Client: My target is a tetratricopeptide repeat protein from Leptospira. The site is mostly helical, with some loops, and mixes hydrophobic and charged side chains. I am starting from a 64-residue minibinder.

Target sequence: MRDMKVDGKKALEVLDKANNAKANGLDETALSLYSEYLSMVDPSFTQRVWLSMAEIFLKSNRLQEALVHTSKALEVMKDYLPALELKKEILKLMGLQNEAKEIETLTKRLDQEEQAKWDDPNHYYHYK

Starting binder: NKPRKMIRLKQKLQDIKGLAILVAEWAASDGPSIEDLEDIARRARNLAEQAIKTIEQMIEVAKE

Predicted complex (target, then binder):
Amino acid sequence: MRDMKVDGKKALEVLDKANNAKANGLDETALSLYSEYLSMVDPSFTQRVWLSMAEIFLKSNRLQEALVHTSKALEVMKDYLPALELKKEILKLMGLQNEAKEIETLTKRLDQEEQAKWDDPNHYYHYK
Amino acid sequence: NKPRKMIRLKQKLQDIKGLAILVAEWAASDGPSIEDLEDIARRARNLAEQAIKTIEQMIEVAKE
């Protein structure tokens, strides 16, 4: 099947329902709806949905599943800070302190790189 | 932590790019109706307003 039809209206409705279900504590409903949404859309910029699913798994103390979904968010956006912070928390809860420290080191490096951009008078301007 | 807040703001704005990708794929298929375009515009406006409020809060804190 070469011509995939994207039903954008359905996708947005499913996402709204998933977000509402999560907000109301209907966790399994939210997970099912987020999975449906992810099957309907281009995977680009889906990091927030993967993170929302990981948050549900973490709330339910399903640590391995939370880690997998957090890692999927990072596959979409490598330096996605909310996912890096959640991954660090999950790793600590799993007793994986060295891996959590690696995440902390990464986020500190990102902070330093961002600060260097603001310290460089030419970084956010055209070169001469 | 100012660098981390700036990174988070840039990443929050990626939600607008996600909406744009969905609309592009939608347009390549059946495309949005007039009513769908109104809903899309409202969603984009809401995301932009959230980002603007965050920027305004960052500016107000910097005055202190």

Consultant: All structures and binding effects here are predicted by computation, not measured at the bench. The binder's first helix supplies most of the interface. Each variant is compared with the baseline, meaning the best design so far.

Client: What does p.Ile7Tyr do to the binder?

Consultant: It brings a large predicted loss. Binder Ile7 rests against target Leu81, Leu110 and Glu114, and with tyrosine no reliable binding arrangement emerges. The ring may be too bulky for that space.

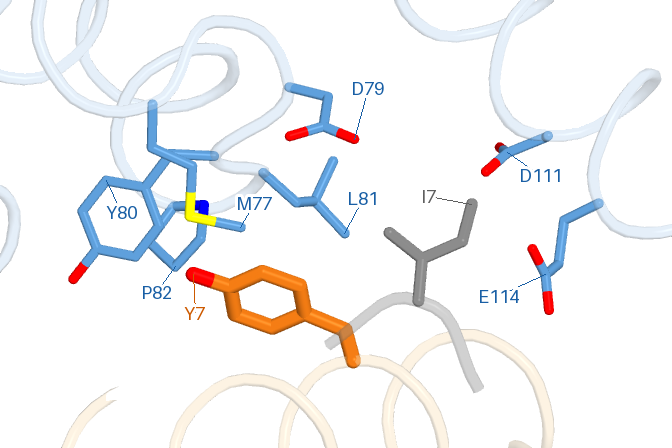
The p.Ile7Tyr mutation, with the old side chain gray, the new one orange, and target residues including Leu81 and Glu114 blue. Dashes in these pictures mark polar contacts in a single prediction; the text counts only contacts that most of the models share.

Client: And p.Pro3Gly?

Consultant: That scores far below the baseline. Binder Pro3 lies against target Asp111, Glu114 and Gln115, whereas the variant cannot be placed with confidence. Glycine removes the ring's contact surface and may loosen the start of the helix.

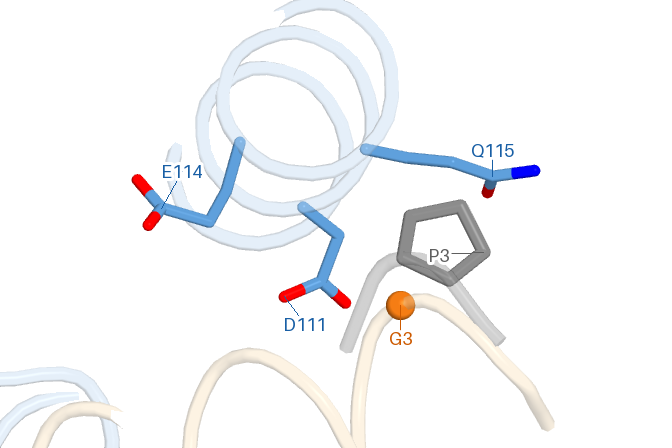
The p.Pro3Gly mutation beside target Asp111, Glu114 and Gln115.

Client: What about p.Met6Asp, p.Trp26Thr and p.Asp36Gln together?

Consultant: They are far inferior by the score, with no dependable complex. In the baseline, binder Met6 touches target Glu114 and Trp118, binder Trp26 covers target Gly8, Lys9 and Leu12, and binder Asp36 forms a salt bridge with target Lys9. Losing hydrophobic surface or charge pairing could hurt, but no single mutation can be blamed.

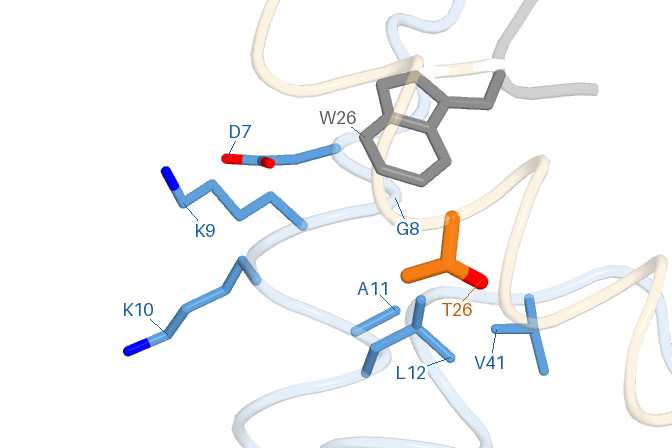
The p.Trp26Thr mutation overlaid on the baseline pose, near target Gly8, Lys9 and Leu12.

Client: How does p.Glu25Asn fare?

Consultant: It gives a predicted gain and becomes the baseline. Binder Glu25 touches target Val6 but sits near the similarly negative target Asp42. Neutral asparagine keeps the Val6 contact, so relief of repulsion probably explains the gain, even though binder Ser29 stops touching target Lys5.

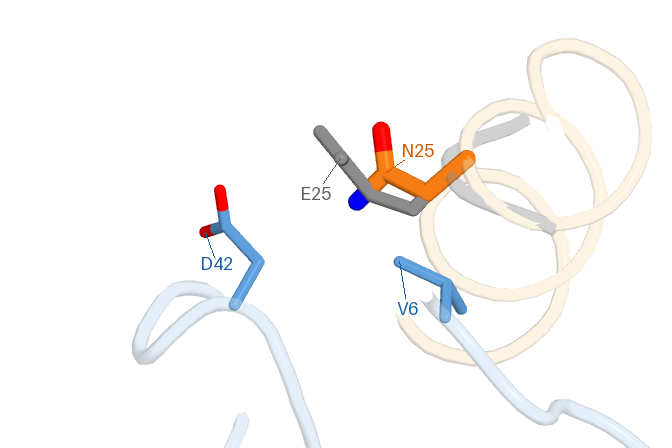
The p.Glu25Asn mutation with target Val6 and Asp42.

Client: Suppose we add p.Gln14Met and p.Ile21Ser?

Consultant: The pair scores far below the baseline. Binder Gln14 meets target Phe45 and Met77, and binder Ile21 meets target Asp42 and Phe45; the variant has no trustworthy placement. Serine may cover Phe45 poorly, or methionine may fit badly.

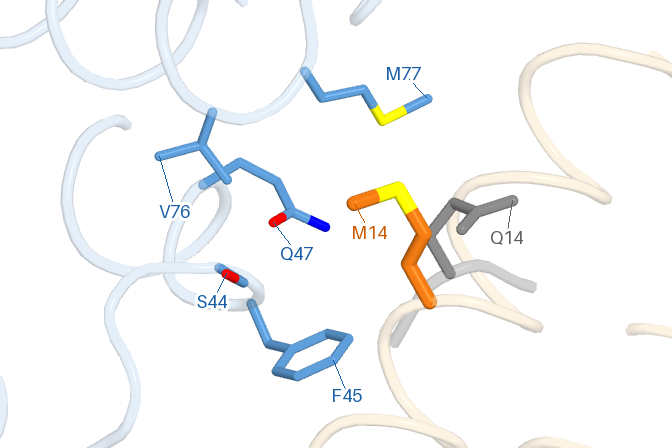
The p.Gln14Met mutation near target Phe45, Gln47 and Met77.

Client: What does p.Pro3Gly do with Asn25 in place?

Consultant: Again it causes a large predicted loss. The glycine backbone hydrogen-bonds to target Gln115, but proline's packing disappears. Further along, binder Arg8 loses target Leu81, and binder Gln11 loses target Met77 and Asp79. Despite some new contacts, this suggests proline helps seat the helix.

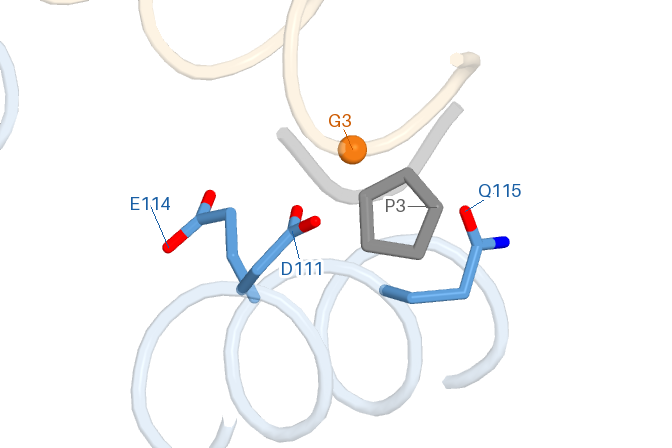
The p.Pro3Gly mutation with target Asp111, Glu114 and Gln115.

Client: And p.Ile7Ala with p.Ile21Gln?

Consultant: This variant is superior by the score, and both mutations carry forward. Binder Ala7 only grazes target Leu81, while binder Gln21 keeps target Phe45 and leaves Asp42. Elsewhere, binder Asp15 gains hydrogen bonds to target Gln47 and Tyr80. The helix may settle differently, though neither mutation can take the credit alone.

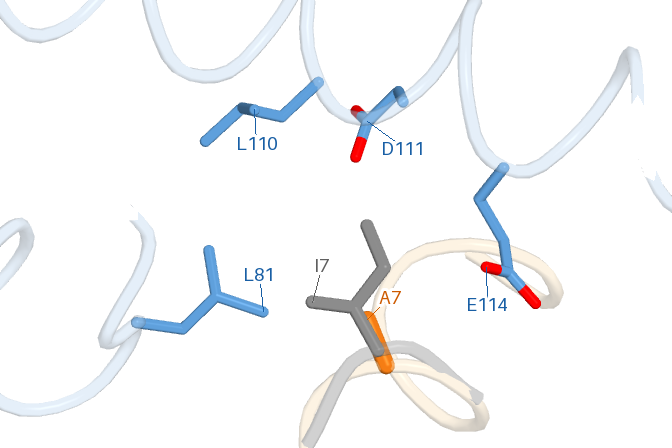
The p.Ile7Ala mutation among target Leu81, Leu110, Asp111 and Glu114.

Client: How about p.Pro3Asn?

Consultant: A large predicted loss follows. Binder Pro3 leans on target Asp111 and Glu114 in this baseline, and asparagine leaves the binding arrangement uncertain. Since glycine also fares poorly, the rigid ring seems to matter.

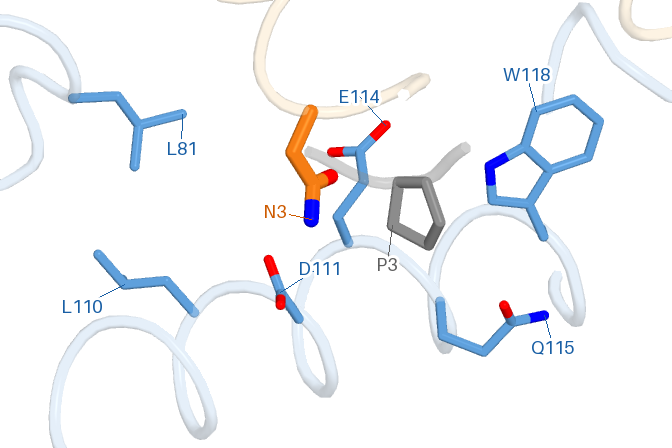
The p.Pro3Asn mutation overlaid on the baseline pose, near target Asp111, Glu114 and Gln115.

Client: What happens with p.Arg4Lys, p.Ala7Arg and p.Asn25Met?

Consultant: Together they score far below the baseline, without a credible pose. Binder Arg4 forms salt bridges with target Glu85 and Asp111, which lysine may not reproduce. Binder Ala7 just brushes target Leu81, as binder Asn25 does target Val6 and Gly8, so longer replacements could crowd either spot.

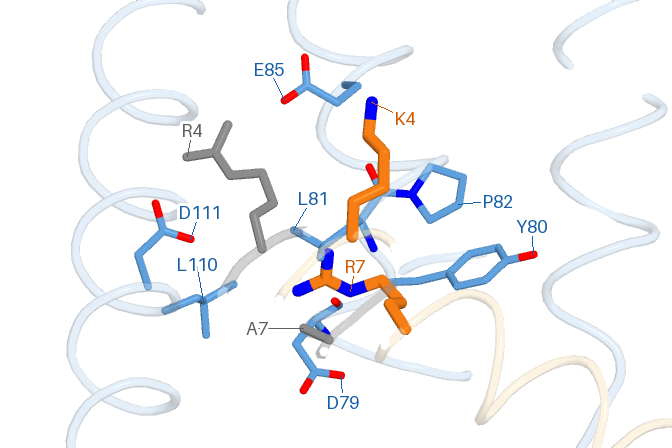
The p.Arg4Lys and p.Ala7Arg mutations overlaid on the baseline pose, near target Leu81, Glu85 and Asp111.

Client: And p.Asp36Tyr alone?

Consultant: By the score it is far inferior. Binder Asp36, on the second helix, pairs with target Lys9, and the tyrosine variant finds no convincing position. The negative charge probably matters, although added bulk could also contribute.

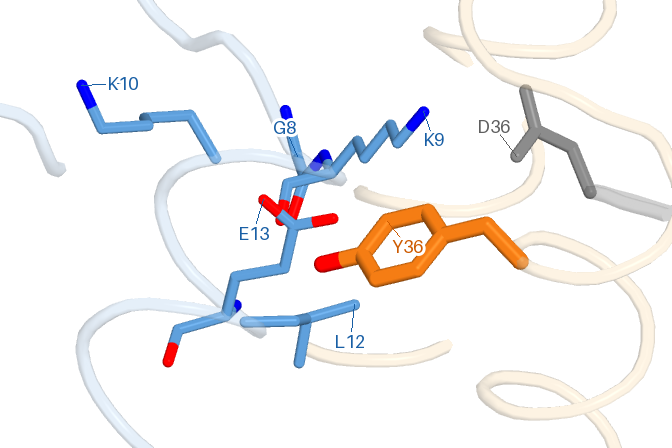
The p.Asp36Tyr mutation overlaid on the baseline pose, near target Lys9, Leu12 and Glu13.

Client: What does p.Asp15Glu do?

Consultant: It scores above the baseline and is kept. Binder Asp15 hydrogen-bonds to target Gln47 and Tyr80. Glutamate gives up Gln47, retains Tyr80 and adds a salt bridge with target Arg48. Its extra methylene apparently brings the same charge within reach of a positive partner.

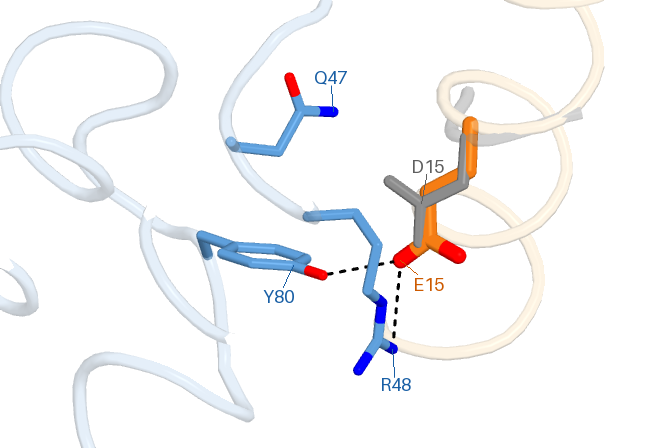
The p.Asp15Glu mutation with target Gln47, Arg48 and Tyr80.

Client: How do p.Arg4Tyr and p.Gln21Ile compare?

Consultant: They produce a large predicted loss and no reliable complex. Tyrosine cannot replace binder Arg4's salt bridges to target Glu85 and Asp111. That is the likelier cause, since isoleucine at binder position 21 touches target Phe45 in earlier baselines just as glutamine does, but the effects are not separated.

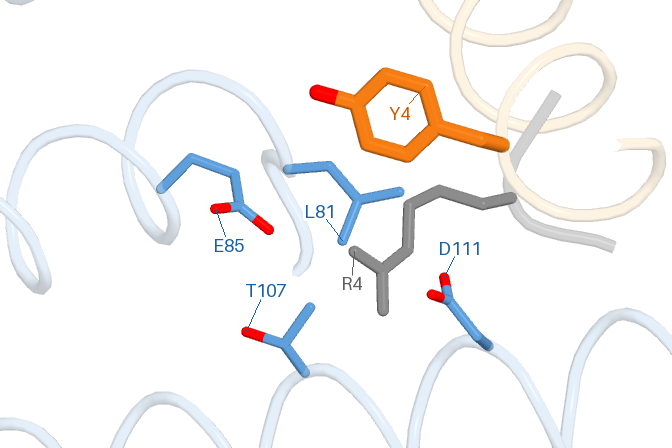
The p.Arg4Tyr mutation near target Leu81, Glu85, Thr107 and Asp111.

Client: What about p.Ala7Ile, p.Gln11Asn and p.Trp26Tyr?

Consultant: The result is a predicted gain, and all three enter the baseline. Binder Ile7 again nestles against target Leu81, Leu110 and Glu114. The shorter binder Asn11 sheds packing with target Met77 and Leu81 but keeps hydrogen bonds to the target backbone at Asp79 and Leu81. Binder Tyr26 covers target Gly8, Lys9 and Leu12, like tryptophan. Restored hydrophobic packing plausibly helps, but the gain belongs to the combination.

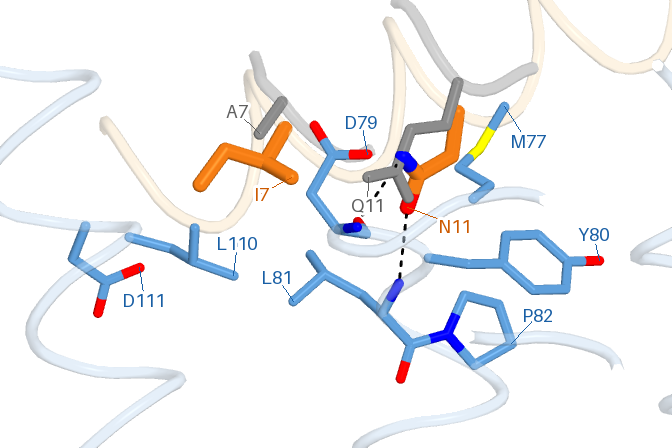
The p.Gln11Asn and p.Ala7Ile mutations near target Asp79, Tyr80, Leu81 and Leu110.

Client: And p.Asn11His with p.Gln14Val?

Consultant: That variant scores far below the baseline, and its placement is unresolved. Histidine may not match binder Asn11's hydrogen bonds to the target backbone. Valine, shorter and less suited to helices, may lose binder Gln14's contact with target Met77.

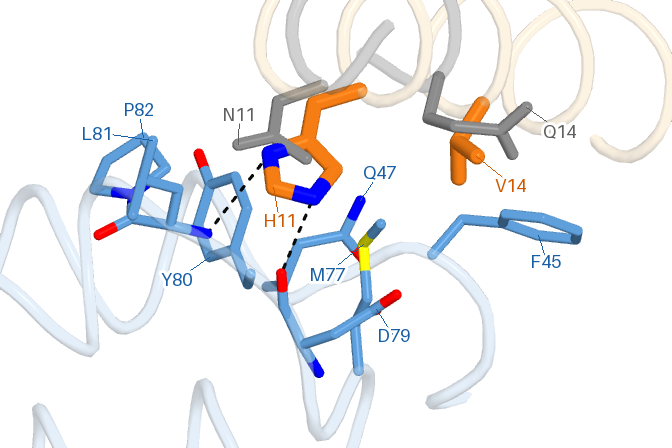
The p.Asn11His and p.Gln14Val mutations near target Met77, Asp79, Tyr80 and Leu81.

Client: How does p.Ala62Phe fare?

Consultant: It scores about level with the baseline, so alanine stays. Either side chain touches target Trp118. Binder Asn1 gains a hydrogen bond to target Asp111, while binder Lys10 loses target Tyr125 and binder Gln21 loses target Phe45, so the changes may offset each other.

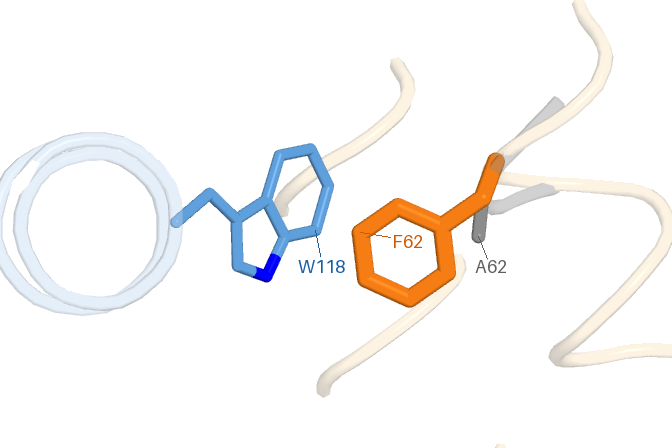
The p.Ala62Phe mutation beside target Trp118.

Client: What about p.Glu15Leu, p.Tyr26Phe and p.Asp36Pro?

Consultant: The predicted loss is large, with no well-defined complex. The binder loses the acids that pair with target Arg48 and Lys9, and proline may distort its second helix. Phenylalanine keeps a ring for target Gly8, Lys9 and Leu12 and looks milder, though its separate effect is unknown.

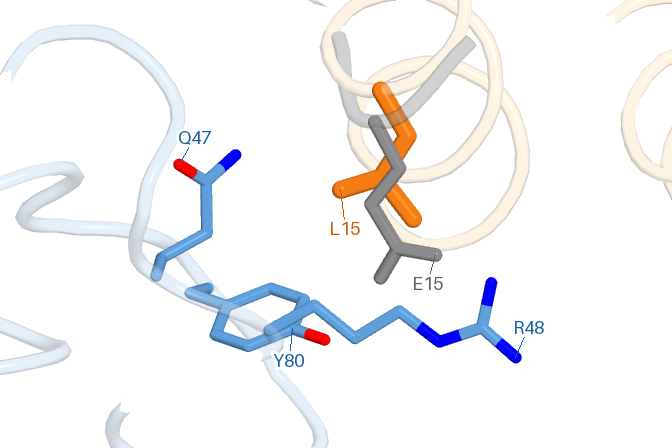
The p.Glu15Leu mutation with target Gln47, Arg48 and Tyr80.

Client: Which design is best overall?

Consultant: The one carrying p.Gln11Asn, p.Asp15Glu, p.Ile21Gln, p.Glu25Asn and p.Trp26Tyr, with Ile7 restored. It scores far above the start, and its interface is predicted with confidence.

Final binder: NKPRKMIRLKNKLQEIKGLAQLVANYAASDGPSIEDLEDIARRARNLAEQAIKTIEQMIEVAKE

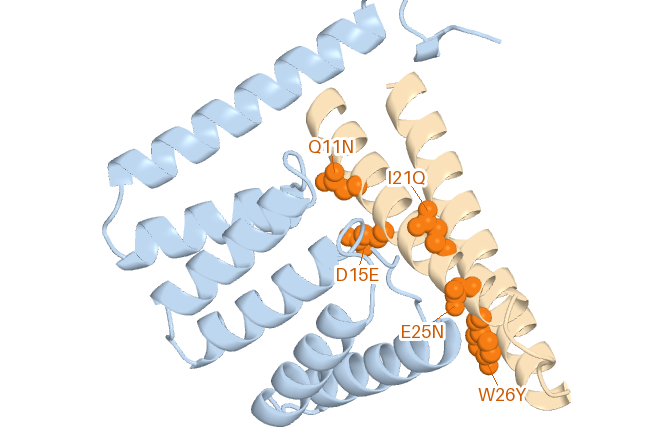
The final complex, with the target pale blue, the binder pale orange, and side chains differing from the start as orange spheres.

Client: So what does this target want from a binder?

Consultant: The predictions favor a helix that opens with rigid Pro3, then sets Ile7 against target Leu81 and Leu110, although alanine is tolerated there. They favor complementary charges: binder Arg4, Arg8 and Lys10 facing target Asp111, Glu85 and Glu114, and binder Glu15, Asp36 and Arg43 facing target Arg48, Lys9 and Asp16. Support for binder Arg8, Lys10 and Arg43 comes from modelled contacts alone.

Neutral amides appear to suit the target's loops. Binder Asn11 hydrogen-bonds to the target backbone at Asp79 and Leu81, binder Asn25 does so at target Val6 and Gly8, and binder Gln14 and Gln21 touch target Met77 and Phe45. An aromatic ring at binder position 26 covers the patch around target Leu12.

On the binder, the predictions argue against replacing Pro3, putting very large side chains at position 7, placing an acid at position 25, or removing the charges at positions 4, 15 and 36, though the evidence at 4 and 15 comes from combined mutations.